# Substitutions in a minibinder against a Salvia S-protein homolog

The target is an S-protein homolog from Salvia: MIFKILFLITLSHLLLQTSARNCFLTNEYTVHVVTFLPEDSPPLEFHCASGNDDLGNHKLTSYATEFTWSFCENIAHNTLFFCTLRWGTKKRSVDVFKSSQSDKCSTGTCVWAAEEDGIYFSNNPPAYNKEFDWET

The starting minibinder is: MDEEDREIKKLLFMARVAVEKFQRNKDSFDIGKYIAAFERYAKESGSKVVEELARLASPLLRIMAREDDDD

Backbone model:
């Protein structure tokens, strides 16, 4: 019963990937911004943008919830996405994807996680490491 | 929410992202290495519930990976 549900989800995902080859001559990337902050603390608030797109303001309250987006690297290989994250009085600006550092995201999937002591990164979950402290 | 519930939610998030990654990068993704890392993460959590969830999820991940194997 649970196996049938997991199988159907996996099959649907495979079909979507087969029909969704969207990047011409460049790599596709997906960035995740997730909160691992206590639910009884201020929400994680952040704003993300690139040179071409404003991804808007977001607020995450529930533990292990996320904002995620996918994009194609531009042909000139100069794609940049950046986010400014806030947690109460704490703040941190992060370049969440940069073409000059695309090897950091070599699997095509980048996870940026906010924790009480800083900002963590993973290219290969579940392993992840602290990259930044919060700014005061 | 207690600490164990947080660890379970974190584990489920990480597992979901890893499955999406596997589907996207089938030729370069080593499901065996991911499963080992997943189990190690669960053991380091200190939660028996998280460890049991990792043990239950690992065979399902291997089964899904094998359905695309055409040996």

Nothing here comes from measurement; every structure and every effect on binding is a prediction.

1. Is changing the binder's methionine 14 to phenylalanine, leucine 56 to alanine and aspartate 69 to lysine deleterious to binding? No; it is predicted to be advantageous, and this design becomes the baseline, the best so far. In helix 1, Phe14 keeps methionine's contacts with target Phe36, Pro126 and Tyr128 and adds Pro125. An aromatic ring plausibly suits this cluster of rings. Positions 56 and 69 make no lasting contact, though their share is untested.

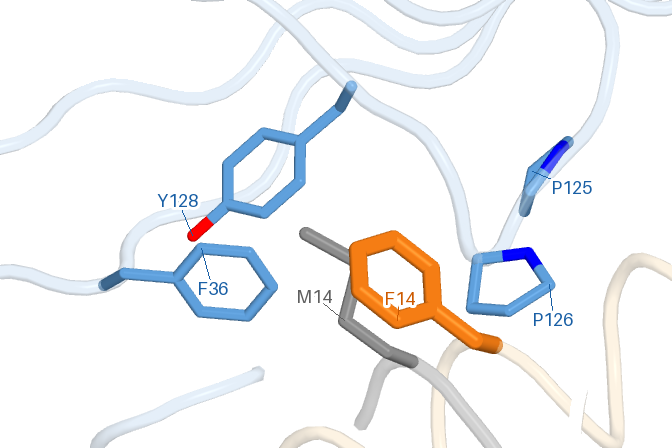
Methionine 14 to phenylalanine beside target Phe36, Pro125, Pro126 and Tyr128, with the old side chain gray, the new orange and target residues blue. Each close-up shows one of several predicted models, with close polar atoms joined by dashes; the text counts only contacts that most of the models share.

2. Is the variant with aspartate 5 to lysine, lysine 9 to arginine and glutamate 52 to lysine predicted to be the better binder? No, it is comparable, and the baseline stays. Arg9 still rests against target Tyr63 and adds a salt bridge to target Glu39, without net benefit. Neither new lysine engages the target.

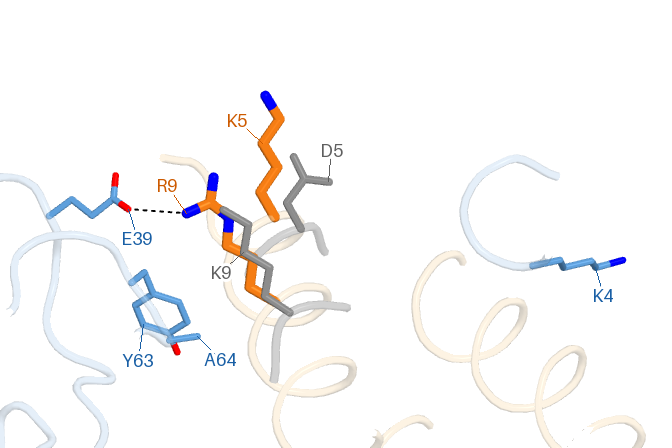
Lysine 9 to arginine and aspartate 5 to lysine, with target Lys4, Glu39, Tyr63 and Ala64.

3. How do phenylalanine 13 to tyrosine, phenylalanine 14 to lysine and phenylalanine 38 to methionine look for binding? Poor; predicted binding deteriorates, and the baseline stays. The binder cannot be placed reliably, so the new contacts are unknown. All three rings lay against the target, and putting a charge among Phe14's largely nonpolar partners is a likely cost.

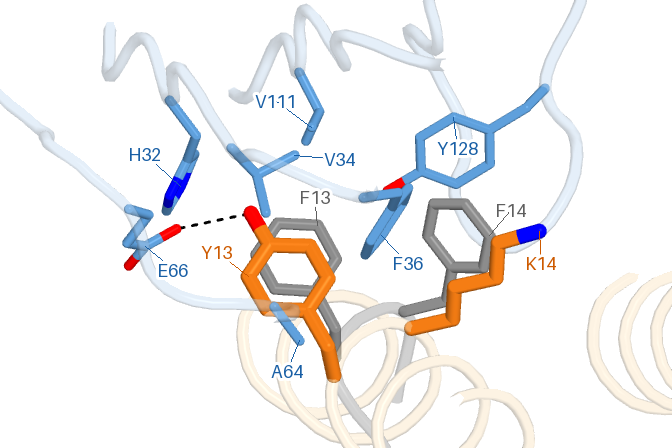
Phenylalanine 13 to tyrosine and phenylalanine 14 to lysine, with target Val34, Phe36, Glu66, Val111 and Tyr128.

4. Tighter or looser binding after phenylalanine 13 to tyrosine, glycine 32 to glutamate and tyrosine 34 to isoleucine? Tighter, by prediction, and this becomes the baseline. Tyr13 keeps the ring's contacts with target Val34, Phe36, Glu66 and Val111 and adds a hydrogen bond to Glu66, although binder Glu20 loses one to target His32. The helix 2 substitutions make no steady contact but could affect the fold. Tyr13 alone probably did not cause design 3's decline.

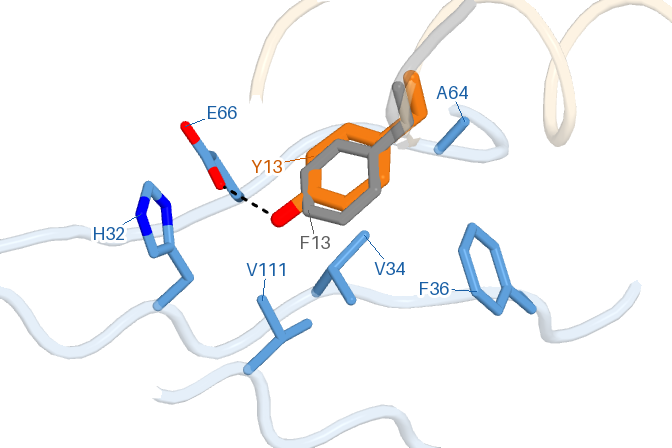
Phenylalanine 13 to tyrosine, with target Val34, Phe36, Glu66 and Val111.

5. Is arginine 6 to lysine deleterious to binding? No, it is predicted to be neutral, and the baseline stays. Both long, basic side chains lie against target Tyr63, which apparently accepts either.

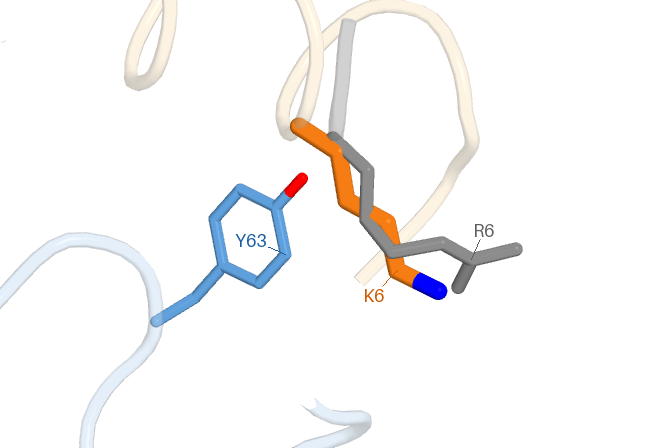
Arginine 6 to lysine, with target Tyr63.

6. Is the alanine 18 to valine variant predicted to be the better binder? No, it is comparable, and is not kept. Valine makes fuller contact with target Pro125, which alanine only grazed. However, binder Val17 loses that proline and binder Lys21 loses its hydrogen bond to target Asn124, so gain and loss may cancel.

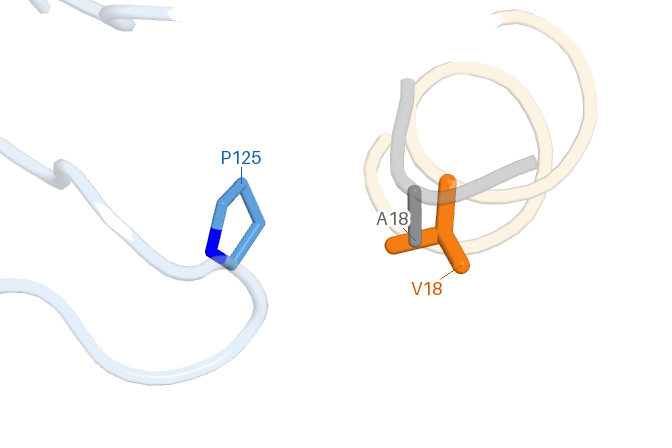
Alanine 18 to valine, with target Pro125.

7. How does lysine 26 to glutamate look for binding? Poor; computed binding deteriorates, and Lys26 stays. Neither side chain at this loop position holds a contact with the target, so contacts do not explain the cost of reversing the charge.

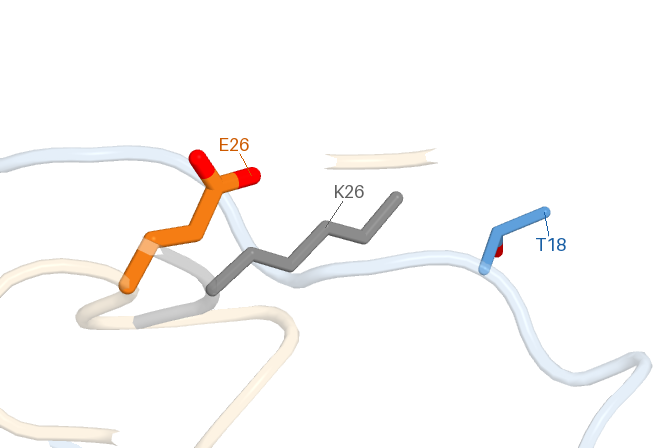
Lysine 26 to glutamate, with target Thr18.

8. Tighter or looser binding after arginine 16 to methionine, glutamine 23 to arginine and phenylalanine 38 to tyrosine? Looser, as modelled, so the baseline stays. Position 16 trades a salt bridge with target Glu66 for nonpolar contact with target Leu14, one possible cost. Arg23 lies along target Leu15 and Gln17, moving this position's hydrogen bond from the backbone of the first to that of the second. Tyr38 still meets target Pro126. Nearby, binder Val17 swaps target His32 for Val111, while binder Glu20 regains its bond to that histidine.

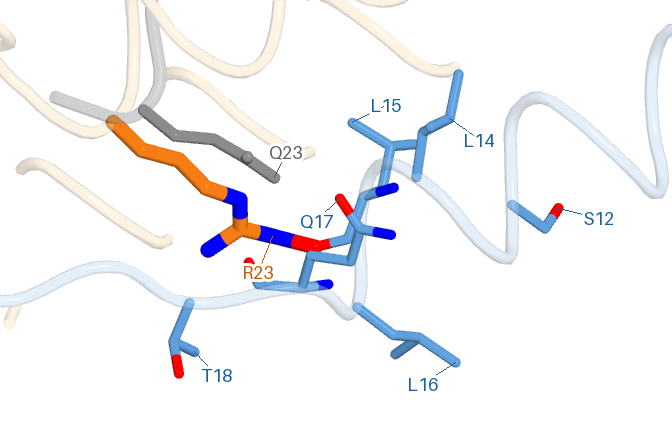
Glutamine 23 to arginine, with target Leu15, Leu16, Gln17 and Thr18.

9. Is changing alanine 37 to leucine, phenylalanine 38 to arginine and glutamate 67 to glutamine deleterious to binding? Yes, severely so in the prediction, and the baseline stays. The binder shifts, and both helix 2 positions leave target Pro126. Arg38 only brushes the target between Ile9 and Leu16, while binder Glu20 comes near the like-charged target Glu66. Added bulk and charge probably suit the proline surface poorly. Position 67 makes no steady contact.

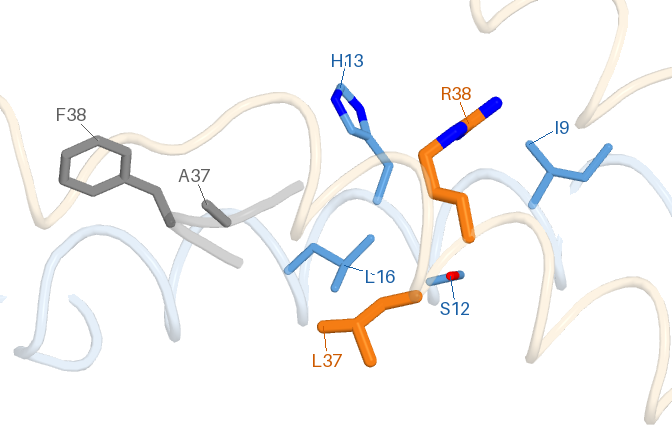
Phenylalanine 38 to arginine and alanine 37 to leucine, with the old binder overlaid on the new pose, beside target Ile9, Ser12, His13 and Leu16.

10. Is the variant with arginine 6 to methionine, tyrosine 41 to glutamine and alanine 56 to valine predicted to be the better binder? No, it is far worse, and is not kept. Met6 and Gln41 still touch target Tyr63 and Pro126 respectively, and Val56 in helix 3 newly reaches target Lys4. The contacts do not explain so large a fall, though losing a ring against proline may contribute.

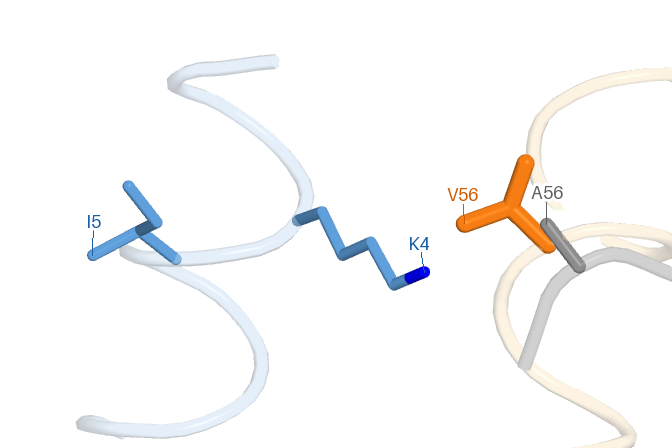
Alanine 56 to valine, with target Lys4 and Ile5.

11. How do alanine 18 to proline, lysine 21 to methionine and leucine 60 to isoleucine look for binding? Very poor; predicted binding deteriorates sharply, and the baseline stays. No dependable binding arrangement emerges. Proline cannot donate a backbone hydrogen bond, so Pro18 may distort helix 1, which carries most of the interface.

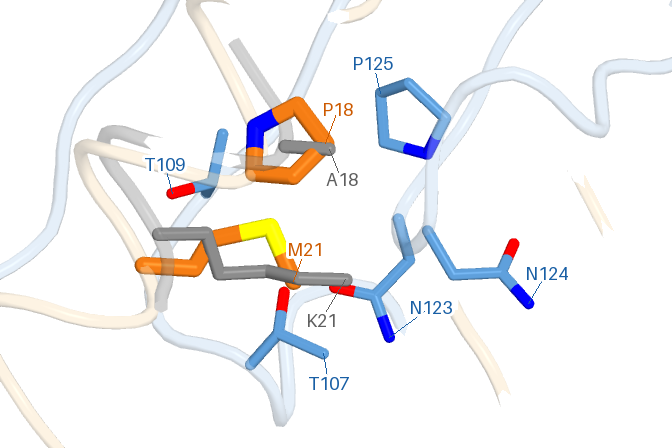
Lysine 21 to methionine and alanine 18 to proline, with target Thr107, Thr109, Asn124 and Pro125.

12. Tighter or looser binding after lysine 21 to methionine alone? Tighter, by prediction, making this the baseline. Methionine gives up the hydrogen bond to target Asn124 but lies against target Thr109 as well as Thr107. An uncharged, flexible chain seems to suit the threonines' methyl groups. This points to the other substitutions as the trouble in design 11.

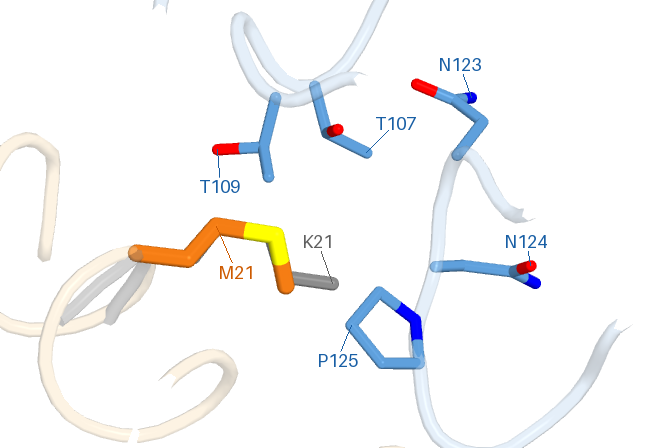
Lysine 21 to methionine, with target Thr107, Thr109 and Asn124.

13. Is changing glutamate 7 to leucine, lysine 9 to leucine and arginine 24 to lysine deleterious to binding? No; it is predicted to be advantageous, and all three carry forward. Arg24 only skimmed target Thr30 and Thr109, whereas Lys24 forms a salt bridge with target Glu28, hydrogen bonds to Thr30 and touches Ser19. Leu9 keeps the contact with target Tyr63, and Leu7 makes none. Target Glu39 also gains a salt bridge from binder Arg6 and a hydrogen bond from the backbone of binder Met1, which leaves Tyr63. These polar links may together explain the gain.

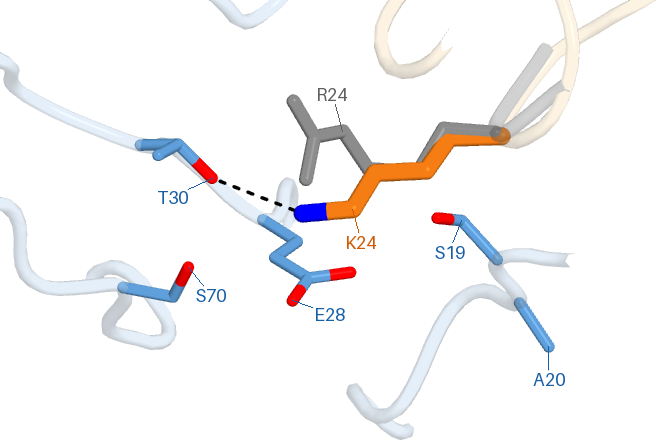
Arginine 24 to lysine, with the old binder overlaid on the new pose, beside target Ser19, Glu28 and Thr30.

14. Is the aspartate 70 to asparagine variant predicted to be the better binder? No, it is comparable, and the baseline stays. This tail position has no steady target contact in either form, so its charge probably matters little.

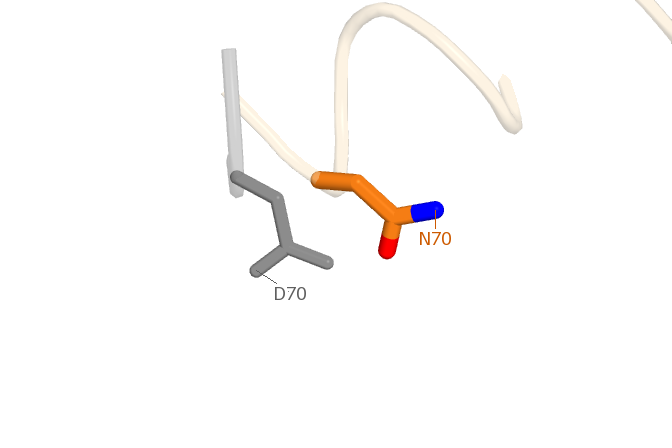
Aspartate 70 to asparagine, with no target residue near enough to draw.

15. How do aspartate 2 to threonine, arginine 6 to lysine and alanine 37 to glycine look for binding? Very poor; modelled binding deteriorates greatly, and the baseline stays. Lys6 keeps target Tyr63 but lacks the salt bridge to target Glu39, which Arg6 had not formed when design 5 found this swap neutral. Binder Met1 also loses its hydrogen bond there. Gly37 scarcely reaches target Pro126 and may loosen helix 2, where Phe38 loses target Pro125. Position 2 makes no steady contact.

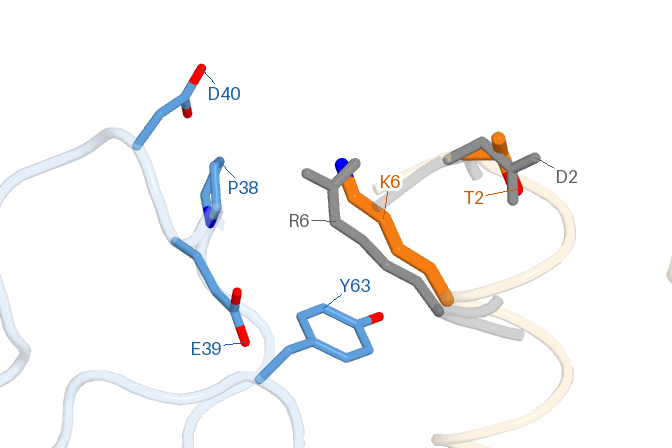
Arginine 6 to lysine and aspartate 2 to threonine, with target Pro38, Glu39, Asp40 and Tyr63.

16. Tighter or looser binding after arginine 6 to lysine, isoleucine 31 to valine and alanine 54 to glycine? Much looser, by prediction, so the baseline stays. Again binder positions 6 and 1 release target Glu39, and the repetition suggests that this anchor matters. Positions 31 and 54 make no steady contact, but smaller side chains could weaken the binder's own helices, so lysine cannot take all the blame.

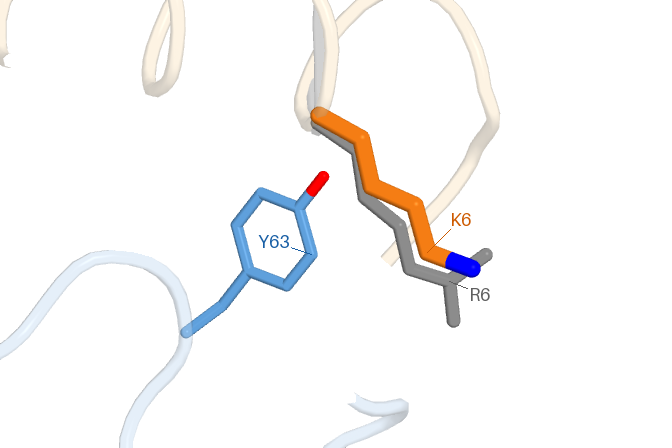
Arginine 6 to lysine, with the old binder overlaid on the new pose, beside target Tyr63.

17. Is changing lysine 10 to isoleucine, valine 17 to isoleucine and lysine 24 to arginine deleterious to binding? Yes, it is predicted to be deleterious, and the baseline stays. Ile10 still touches target Phe36 and Tyr63 but cannot keep the salt bridge to Glu115 or the hydrogen bond to Tyr128. Arg24 exchanges target Ser19, Glu28 and Thr30 for a hydrogen bond to Thr109. Ile17 retains target His32 and Pro125, so the lost charge pairs are the likelier cost.

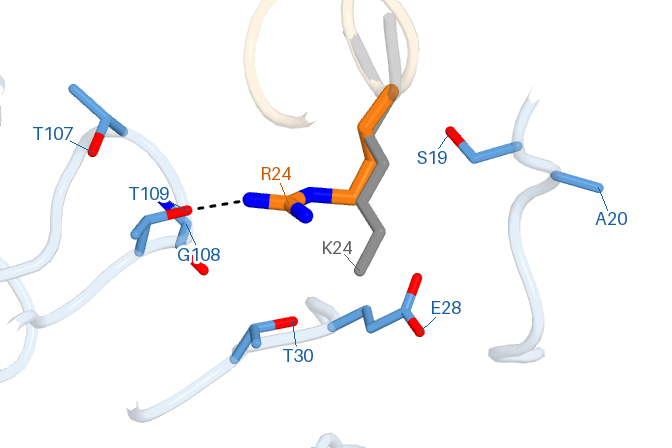
Lysine 24 to arginine, with target Ser19, Glu28, Thr30 and Thr109.

18. Is the variant with glutamine 23 to lysine, glutamate 44 to aspartate and leucine 60 to isoleucine predicted to be the better binder? No, it is worse, and the baseline stays. Lys23 loses glutamine's hydrogen bond to the backbone of target Gln17, and Ile60 loses leucine's light touch on target Leu11, Ser12 and Leu15. Binder Val17 also leaves target His32. Any of these could contribute; position 44 has no steady contact.

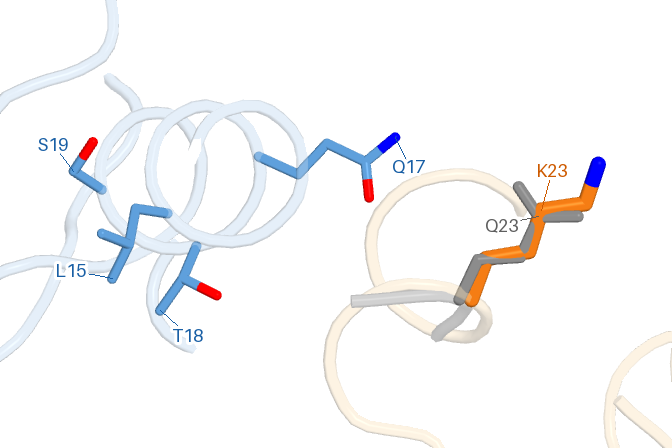
Glutamine 23 to lysine, with target Leu15, Gln17, Thr18 and Ser19.

The best overall is design 13, which combines the substitutions of designs 1, 4, 12 and 13. Its interface is modelled with confidence, and it is predicted to bind far better than the start.

Its sequence is: MDEEDRLILKLLYFARVAVEMFQKNKDSFDIEKIIAAFERYAKESGSKVVEELARAASPLLRIMAREDKDD

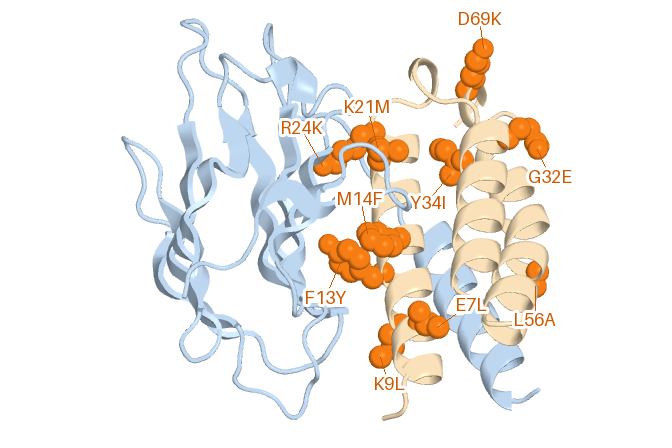
The final complex, with the target pale blue, the binder pale orange and side chains that differ from the start as orange spheres.

The predictions favor a binder whose first helix has a largely nonpolar middle. That means tyrosine at 13 by target Val34, Phe36 and Glu66, phenylalanine at 14 by target Phe36, Pro125, Pro126 and Tyr128, and methionine at 21 over target Thr107 and Thr109. On either side, they favor basic residues paired with target glutamates: Arg6 with Glu39, Lys10 with Glu115 and Lys24 with Glu28. Binder Gln23 bonds to the target's backbone, while binder Ala37, Phe38 and Tyr41 cover target Pro126.

The predictions disfavor charge at binder positions 14 and 38, glutamate at 26, proline or glycine in the helices, and swapping arginine and lysine where a salt bridge has formed. Only the gain from Met21 and the loss from Glu26 were isolated; the other preferences are inferred from grouped substitutions.